# Tuning a nanobody against a Devosia RelE/ParE family toxin

The target, a type II toxin-antitoxin system RelE/ParE family toxin from Devosia: MKQRSVILLESAKRDLRDLTIWLAKEVSPAVARRYVDNVQSRIATLHLGAERGTIRDAGRALRVIGILPRTSLVFSVDDSHVYILRVLHGGQLFEFDDGDDQVDP

The starting nanobody (VHH): EVQLVESGGGVVQPGGSLRLSCVASRIIVSGNAMAWYRQTPGNQRDWLATIISESLKRYADSVKGRFTVSRDNAKNTVYLQMNSLRPEDTALYYCRDYSYGYWGQGTLVTVSS

A model of the two together, with the target as the first chain:
């Protein structure tokens, strides 16, 4: 059994803050707190079994897992760490597939 | 608004070296995944390297062993050290905030004999 430290990158921390603010405004502070606590609890489970989910970018070793009906994680792993890049909610998109196919600057 | 500014491109002979820089604003490079890409006219951008942490760097097979990605947190800058340059490395080089997908404007590298 391989254990890893879970590290939220600044981008993921910002995603959680934005989700909290949005839910508190659109629904209630109590709902926001409960939902975000649930998201954080799901993120913490990656300390065991982090080599799961769909590999979307094999050359860059990015993975995606749905953790709740409207919430997905984008993350990467090495031997000792799980790096959470994004916490995507609702219709938010992440550009995987080589980046070359999706967006011009 | 996030801005990424590449520099360090130029004209170099085959076998030469260049170091590209990407200075970021409104994001902290040490807290985000950063990447380098390149593009030739009429083609899509090719991924070259990603740095997520000091222990998690990835390289495309075409540049592995010749290119090294690194960062200087004090200067909020990502680097691409390019060694043993070849004419096929001639391209416009882009820095990318891989976490959010922001692109820089690019810096041109020309490798010519």
């Amino acid at each position: 059994m391989k254990q890893r430290s879970v590290i939220l990158l600044e981008s993921a921390k910002r995603d959680l803050r934005d989700l909290t603010i949005w839910l508190a405004k659109e629904v209630s502070p109590a709902v926001a707190r409960r939902y975000v606590d649930n998201v954080q609890s799901r993120i913490a489970t990656l300390h065991l079994g982090a080599e799961r989910g769909t590999i979307r970018d094999a050359g860059r070793a990015l993975r995606v897992i749905g953790i709740l009906p409207r919430t997905s994680l984008v993350f990467s792993v090495d031997d000792s760490h799980v790096y959470i890049l994004r916490v995507l909610h609702g219709g938010q998109l992440f550009e995987f597939d080589d980046g070359d196919d999706q967006v011009d600057p | 608004e996030v801005q990424l500014v590449e520099s360090g491109g130029g004209v170099v002979q085959p076998g030469g070296s260049l170091r590209l820089s990407c200075v970021a604003s409104r994001i902290i490079v040490s807290g985000n995944a950063m990447a380098w890409y390149r593009q030739t006219p009429g083609n899509q951008r090719d991924w070259l390297a990603t740095i997520i942490s000091e222990s998690l760097k990835r390289y495309a097979d075409s540049v592995k062993g010749r290119f090294t990605v690194s960062r200087d947190n004090a200067k909020n800058t990502v680097y691409l050290q390019m060694n043993s340059l070849r004419p096929e490395d001639t391209a416009l080089y882009y820095c990318r905030d891989y976490s959010y997908g922001y692109w820089g404007q690019g810096t041109l590298v020309t490798v010519s004999s």

The site combines a helix, a few strands and neighbouring loops. Initially, CDR1 meets target E10 and L85, CDR2 lies against target S76, D78 and Y83, and CDR3 stretches from target S11 to R60 and E95. The framework also contacts target R60.

All structures and binding effects here are computed, not measured. Numbering is sequential along each chain, with no antibody scheme. Mutations are always in the binder, and "the reference" is the best design so far.

## Step 1: S55F and S99Q

The modelled interaction gets weaker. In CDR2, S55 hydrogen-bonds to target D78 and Y83, whereas phenylalanine has no hydroxyl and only grazes them. In CDR3, Q99 rests against target S11 but loses serine's hydrogen bonds to target S11 and R86. The pose shifts, and the starting design remains the reference.

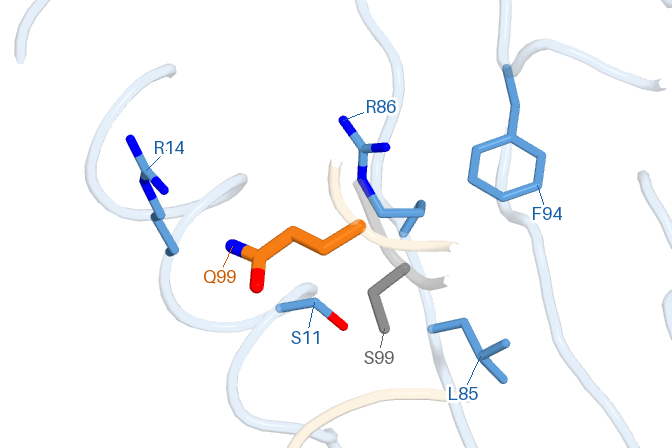
S99Q near target S11, L85 and R86, with the old side chain gray, the new one orange and target residues blue. Only one of the repeated predictions is pictured each time, with dashes for its possible hydrogen bonds; the text follows the consensus of the predictions, so the two can differ.

## Step 2: Y98L and S99A

This CDR3 pair is predicted to be advantageous. Leucine gives up tyrosine's hydrogen bonds to target D57 and R60 and sits loosely by target L62, L85 and F94. A99 drops the bond to target S11, keeps its backbone bond to target R86 and now nestles against target L85. Nonpolar side chains may suit this hydrophobic patch, though neither mutation is tested alone. Both carry forward.

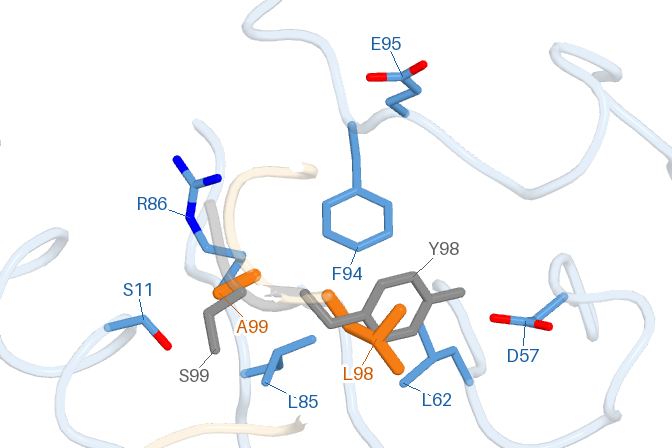
Y98L and S99A among target S11, D57, L62, L85 and R86.

## Step 3: G31S and L98Y

The modelled interaction weakens. S31 in CDR1 keeps the backbone bond to target E10, and the restored tyrosine hydrogen-bonds to target R60. Elsewhere, binder Y37 lets go of target D97 and binder R96 loses its salt bridge to target E95. Those losses may outweigh the local gains, so the reference stays.

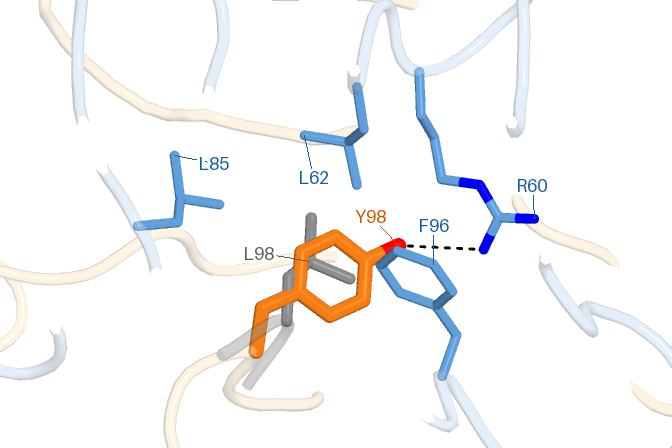
L98Y beside target R60, L62, L85 and F96.

## Step 4: G31D, A33D and S55Y

These three are predicted to be severely damaging. The complex cannot be modelled reliably, so only the old contacts offer clues. D31 would put negative charge by target E10, D33 would put it by hydrophobic target L9 and L85, and Y55 would crowd a small polar site. Any could contribute, and none is kept.

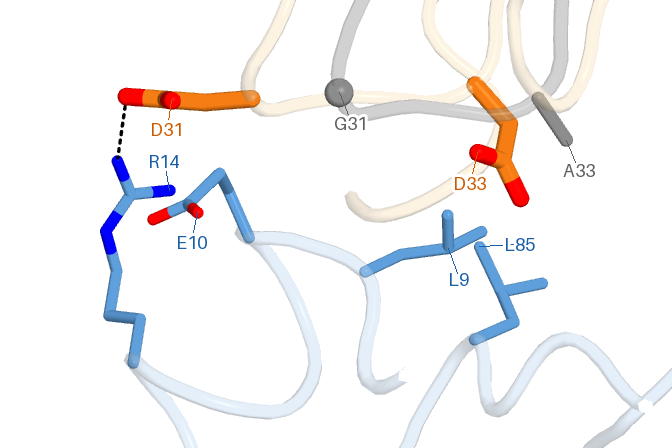
G31D and A33D, with target L9, E10, R14 and L85.

## Step 5: G31A and L98M

The result is a weaker modelled interaction, and the reference holds. A31 touches target E10 but lacks glycine's backbone hydrogen bond to it. Methionine makes the same faint contacts as leucine with target L62, L85 and F94. The lost bond is the visible difference, although methionine's flexibility could also carry a cost.

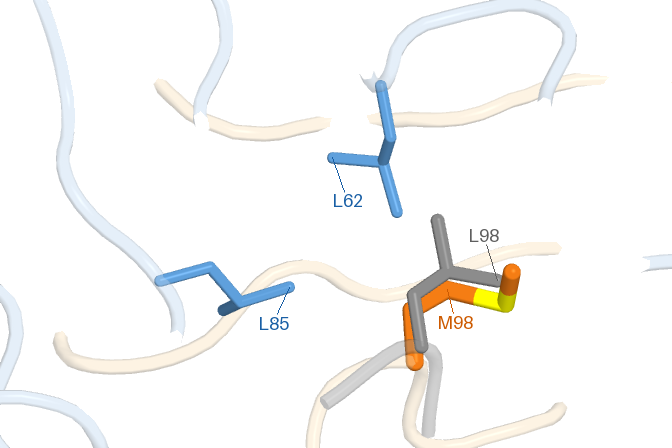
L98M next to target L62 and L85.

## Step 6: S53N and R96W

Here the modelled interaction gets much weaker. N53 in CDR2 preserves serine's hydrogen bond and contact with target Y83. In CDR3, tryptophan leans on target R60 but cannot replace arginine's salt bridges to target E95 and D97. Binder S55 also loses its bond to target D78. Removing positive charge beside an acidic loop is the likelier problem. Both mutations are dropped.

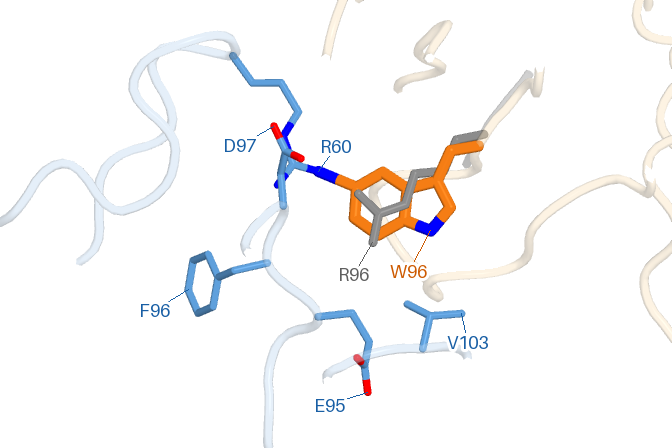
R96W near target R60, E95, F96 and D97.

## Step 7: T50V and S55T

With these CDR2 mutations, the modelled interaction gets stronger. T50 only brushed target A61, while the nonpolar V50 settles against target R60. T55 retains the hydroxyl and its bonds to target D78 and Y83, and binder N32 gains a bond to the target S11 backbone. Added contact with polar bonds intact plausibly explains the gain. This becomes the reference.

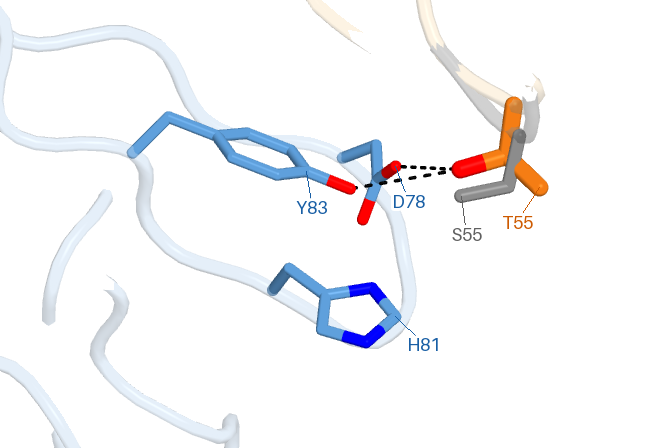
S55T with target D78, H81 and Y83.

## Step 8: R96Y and L98M

The pair is predicted to be damaging. R96 sits close to target R60, a like charge, but also forms a salt bridge with target E95. Tyrosine removes both repulsion and bridge, leaving just a glancing contact. M98 adds target L62 to the existing R60 contact, apparently without compensating. The reference keeps its arginine and leucine.

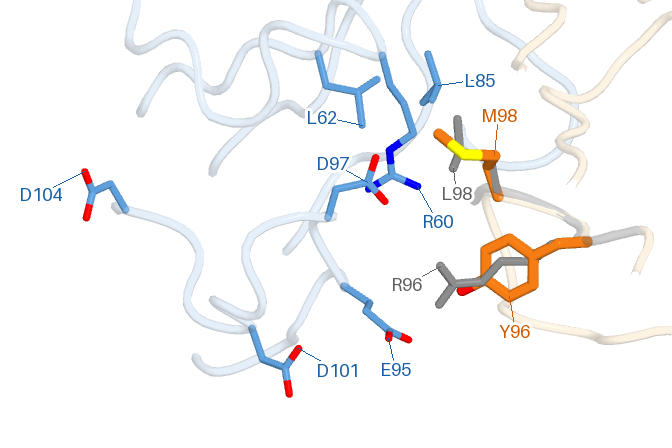
R96Y and L98M amid target R60, L62, E95 and D97.

## Step 9: G31K and T55P

The modelled interaction weakens sharply, and both are discarded. K31 keeps the backbone bond to target E10 but forms no salt bridge with it. Proline has neither a hydroxyl nor a backbone NH, and the bonds from position 55 to target D78 and Y83 vanish. The pose shifts, and binder Y37 loses its bonds to target R60 and D97. As in step 1, the missing hydroxyl is a suspect.

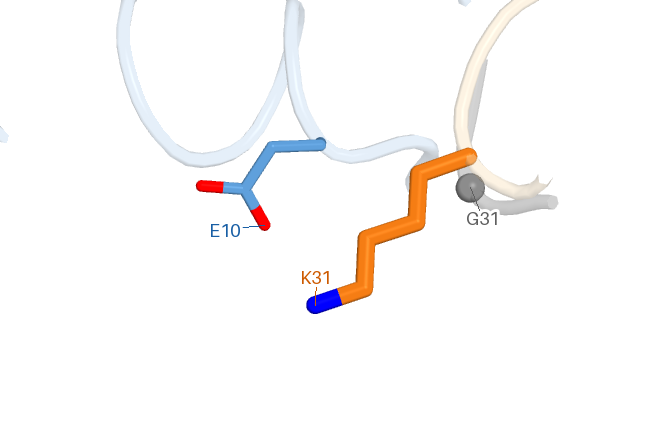
G31K beside target E10.

## Step 10: R58N and L98Y

This combination is predicted to be tolerated, with essentially no change. In CDR2, R58 only skims target G59 and A61, whereas N58 bonds to the target R60 backbone. Y98 also hydrogen-bonds to target R60 and contacts target F96. However, the bonds from binder Y37 to target D97 and from binder A99 to target R86 disappear. Gains and losses seem to cancel, and the reference is unchanged.

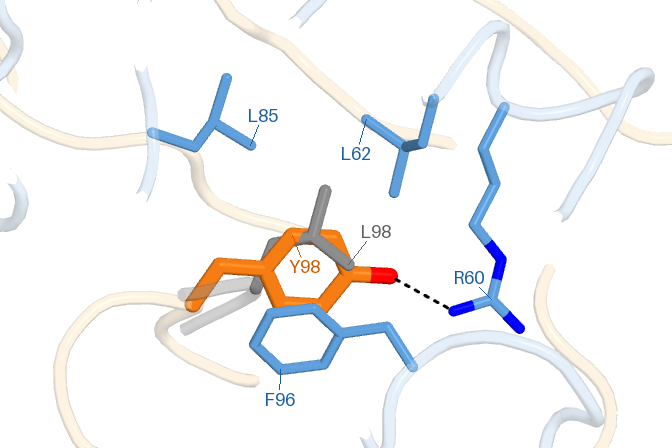
L98Y with target R60, L62, L85 and F96.

## Step 11: N32G and L56N

A stronger modelled interaction follows, and both join the reference. L56 in CDR2 simply rested on target Y83. Asparagine keeps that contact, reaches target D78 and hydrogen-bonds to target S76, a sensible match for this polar surface. G32 in CDR1 gives up its bond to the target S11 backbone, but binder G31 picks one up.

The pose shifts too: binder Y37, W47 and V50 leave target R60, W47 meets target A58, and binder R58 bonds to the target R60 backbone. The benefit may lie in this wider rearrangement.

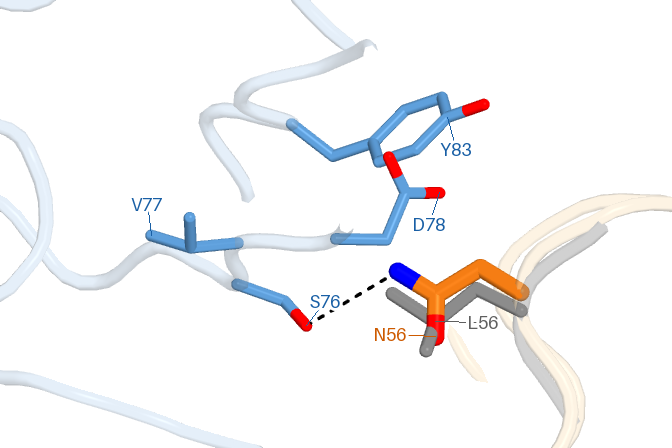
L56N against target S76, V77, D78 and Y83.

## Step 12: S30A, G31P and S53G

The trio is predicted to be advantageous, although the mutated residues hardly engage the target. A30 only brushes target E10, P31 loses glycine's bonds to target E10 and S11, and G53 loses the bond to target Y83.

The visible gain is next door, where binder V29 now lies against E10, S11 and R14 on the target helix. Proline may shape CDR1 to present that valine, but the credit cannot be separated. All three carry forward.

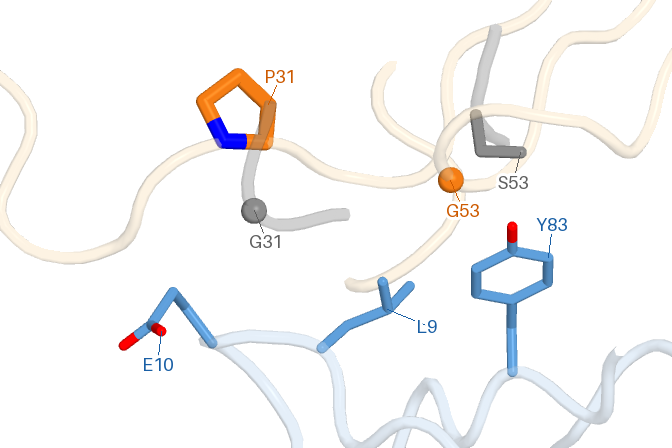
G31P and S53G near target L9, E10 and Y83.

## Step 13: R58G and L98T

The modelled interaction becomes far weaker, so the reference stands. By now, binder R58 bonds to the backbone of target R60 and V77, and L98 rests on target A58. After mutation the nanobody docks differently, with G58 near target L9 and T98 against target D78. The old side chains probably help set its orientation.

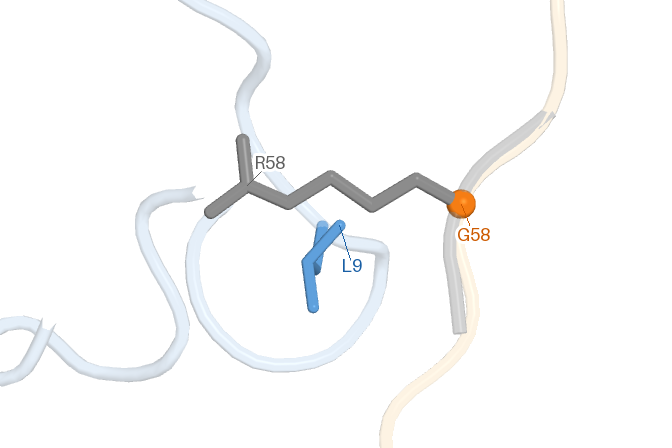
R58G near target L9, with the old binder laid onto the new pose.

## Step 14: R96G and Y100Q

These CDR3 mutations are predicted to be strongly damaging and are not kept. Glycine erases R96's salt bridge to target D57, its bond to the target E95 backbone and its contact with target D97. Y100 lay against target S11 and R86, while glutamine, lacking the broad ring, only grazes target S11 and R14. Binder V29 also leaves the helix.

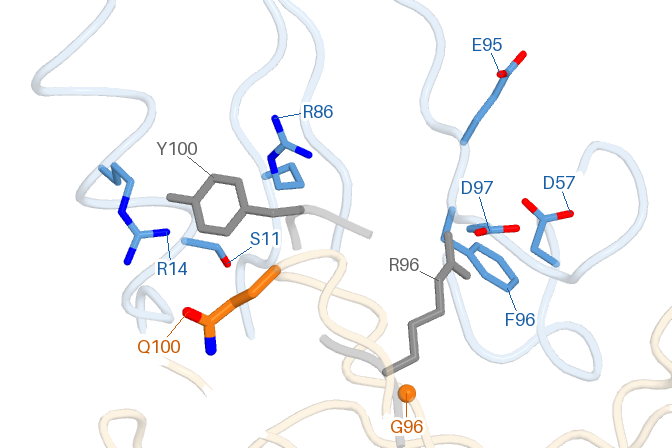
R96G and Y100Q with target S11, R14, D57, R86 and E95.

## Step 15: R58S and L98F

The predicted damage is large, and no dependable pose emerges. Serine is probably too short to reach the target backbone as R58 does, and phenylalanine may fit poorly where leucine meets target A58. Without trustworthy new contacts, both explanations are tentative. The reference is retained.

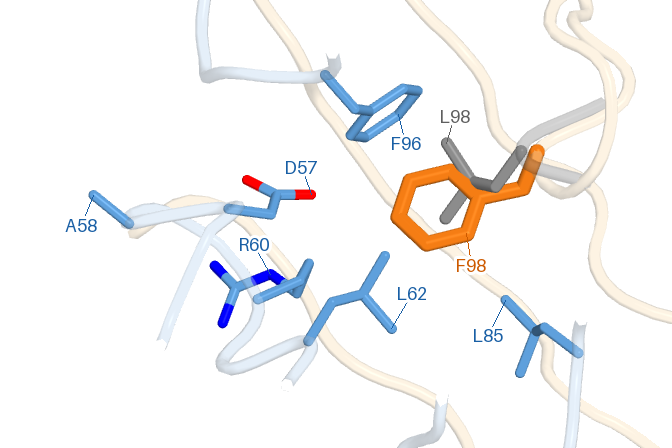
L98F with target D57, A58, R60, L62 and F96.

## Step 16: A30G and L98G

The modelled interaction loses strength, leaving the reference in place. G30 gives up a faint touch on target E10, and G98 trades leucine's contact with target A58 for a backbone bond to target R60. As the pose shifts, binder V29 comes off the helix and binder R96 approaches the like-charged target R60. The glycines may leave both loops too flexible.

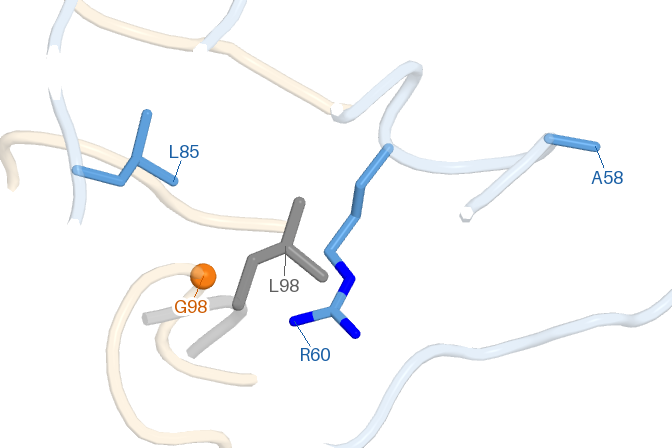
L98G near target A58, R60 and L85.

## Step 17: T55S and N56F

Both together are predicted to be tolerated, with about the same modelled strength. S55 preserves the hydrogen bonds to target D78, H81 and Y83. F56 exchanges asparagine's bonds to target S76 and D78 for broader contact extending to target A61 and V77, while binder R58 loses its hold on those same residues. The trade looks even, and the reference stays.

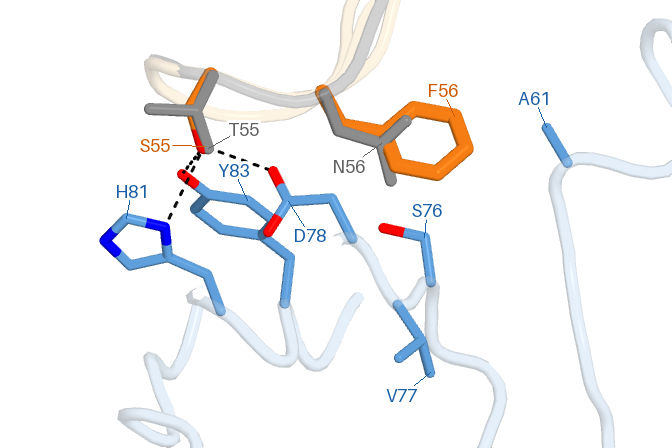
T55S and N56F against target A61, S76, V77, D78, H81 and Y83.

## The final design

The best design comes from step 12. It carries S30A, G31P, N32G, T50V, S53G, S55T, L56N, Y98L and S99A, has a confidently modelled interface, and is predicted to bind far better than the start.

Final sequence: EVQLVESGGGVVQPGGSLRLSCVASRIIVAPGAMAWYRQTPGNQRDWLAVIIGETNKRYADSVKGRFTVSRDNAKNTVYLQMNSLRPEDTALYYCRDLAYGYWGQGTLVTVSS

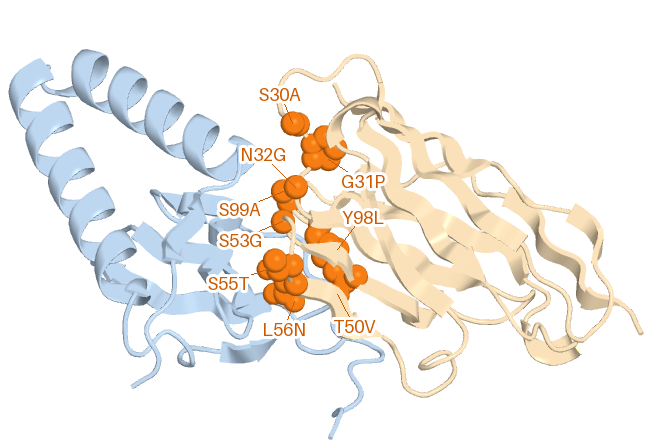
The final complex, with the target pale blue, the binder pale orange and side chains that differ from the start as orange spheres.

## What this target wants from a binder

Every step combines mutations, so single-position preferences are inferences. At target D78, H81 and Y83, the predictions favor a small hydroxyl side chain at binder position 55, threonine or serine. Position 56 can use asparagine's hydrogen bonds or phenylalanine's broad contact.

They favor arginine at binder position 96, facing the acidic target D57, E95 and D97, with binder Y37 also holding D97. In the final pose, binder R58 grips the target backbone. Asparagine is tolerated there only in an earlier design, alongside L98Y.

The favored nonpolar contacts are binder W47, V50 and L98 around target A58, and V29 and Y100 at the target helix. Small residues at binder 33 and 99 sit by target L85 and R86, and P31 and G32 belong to the favored CDR1.

The predictions argue against aromatics or proline at binder 55, losing the charge at 96, shrinking 58 or 98 to very small residues, and charges at 31 or 33. Extra hydrogen bonds are not enough by themselves, since some favored steps give them up as neighbouring contacts improve.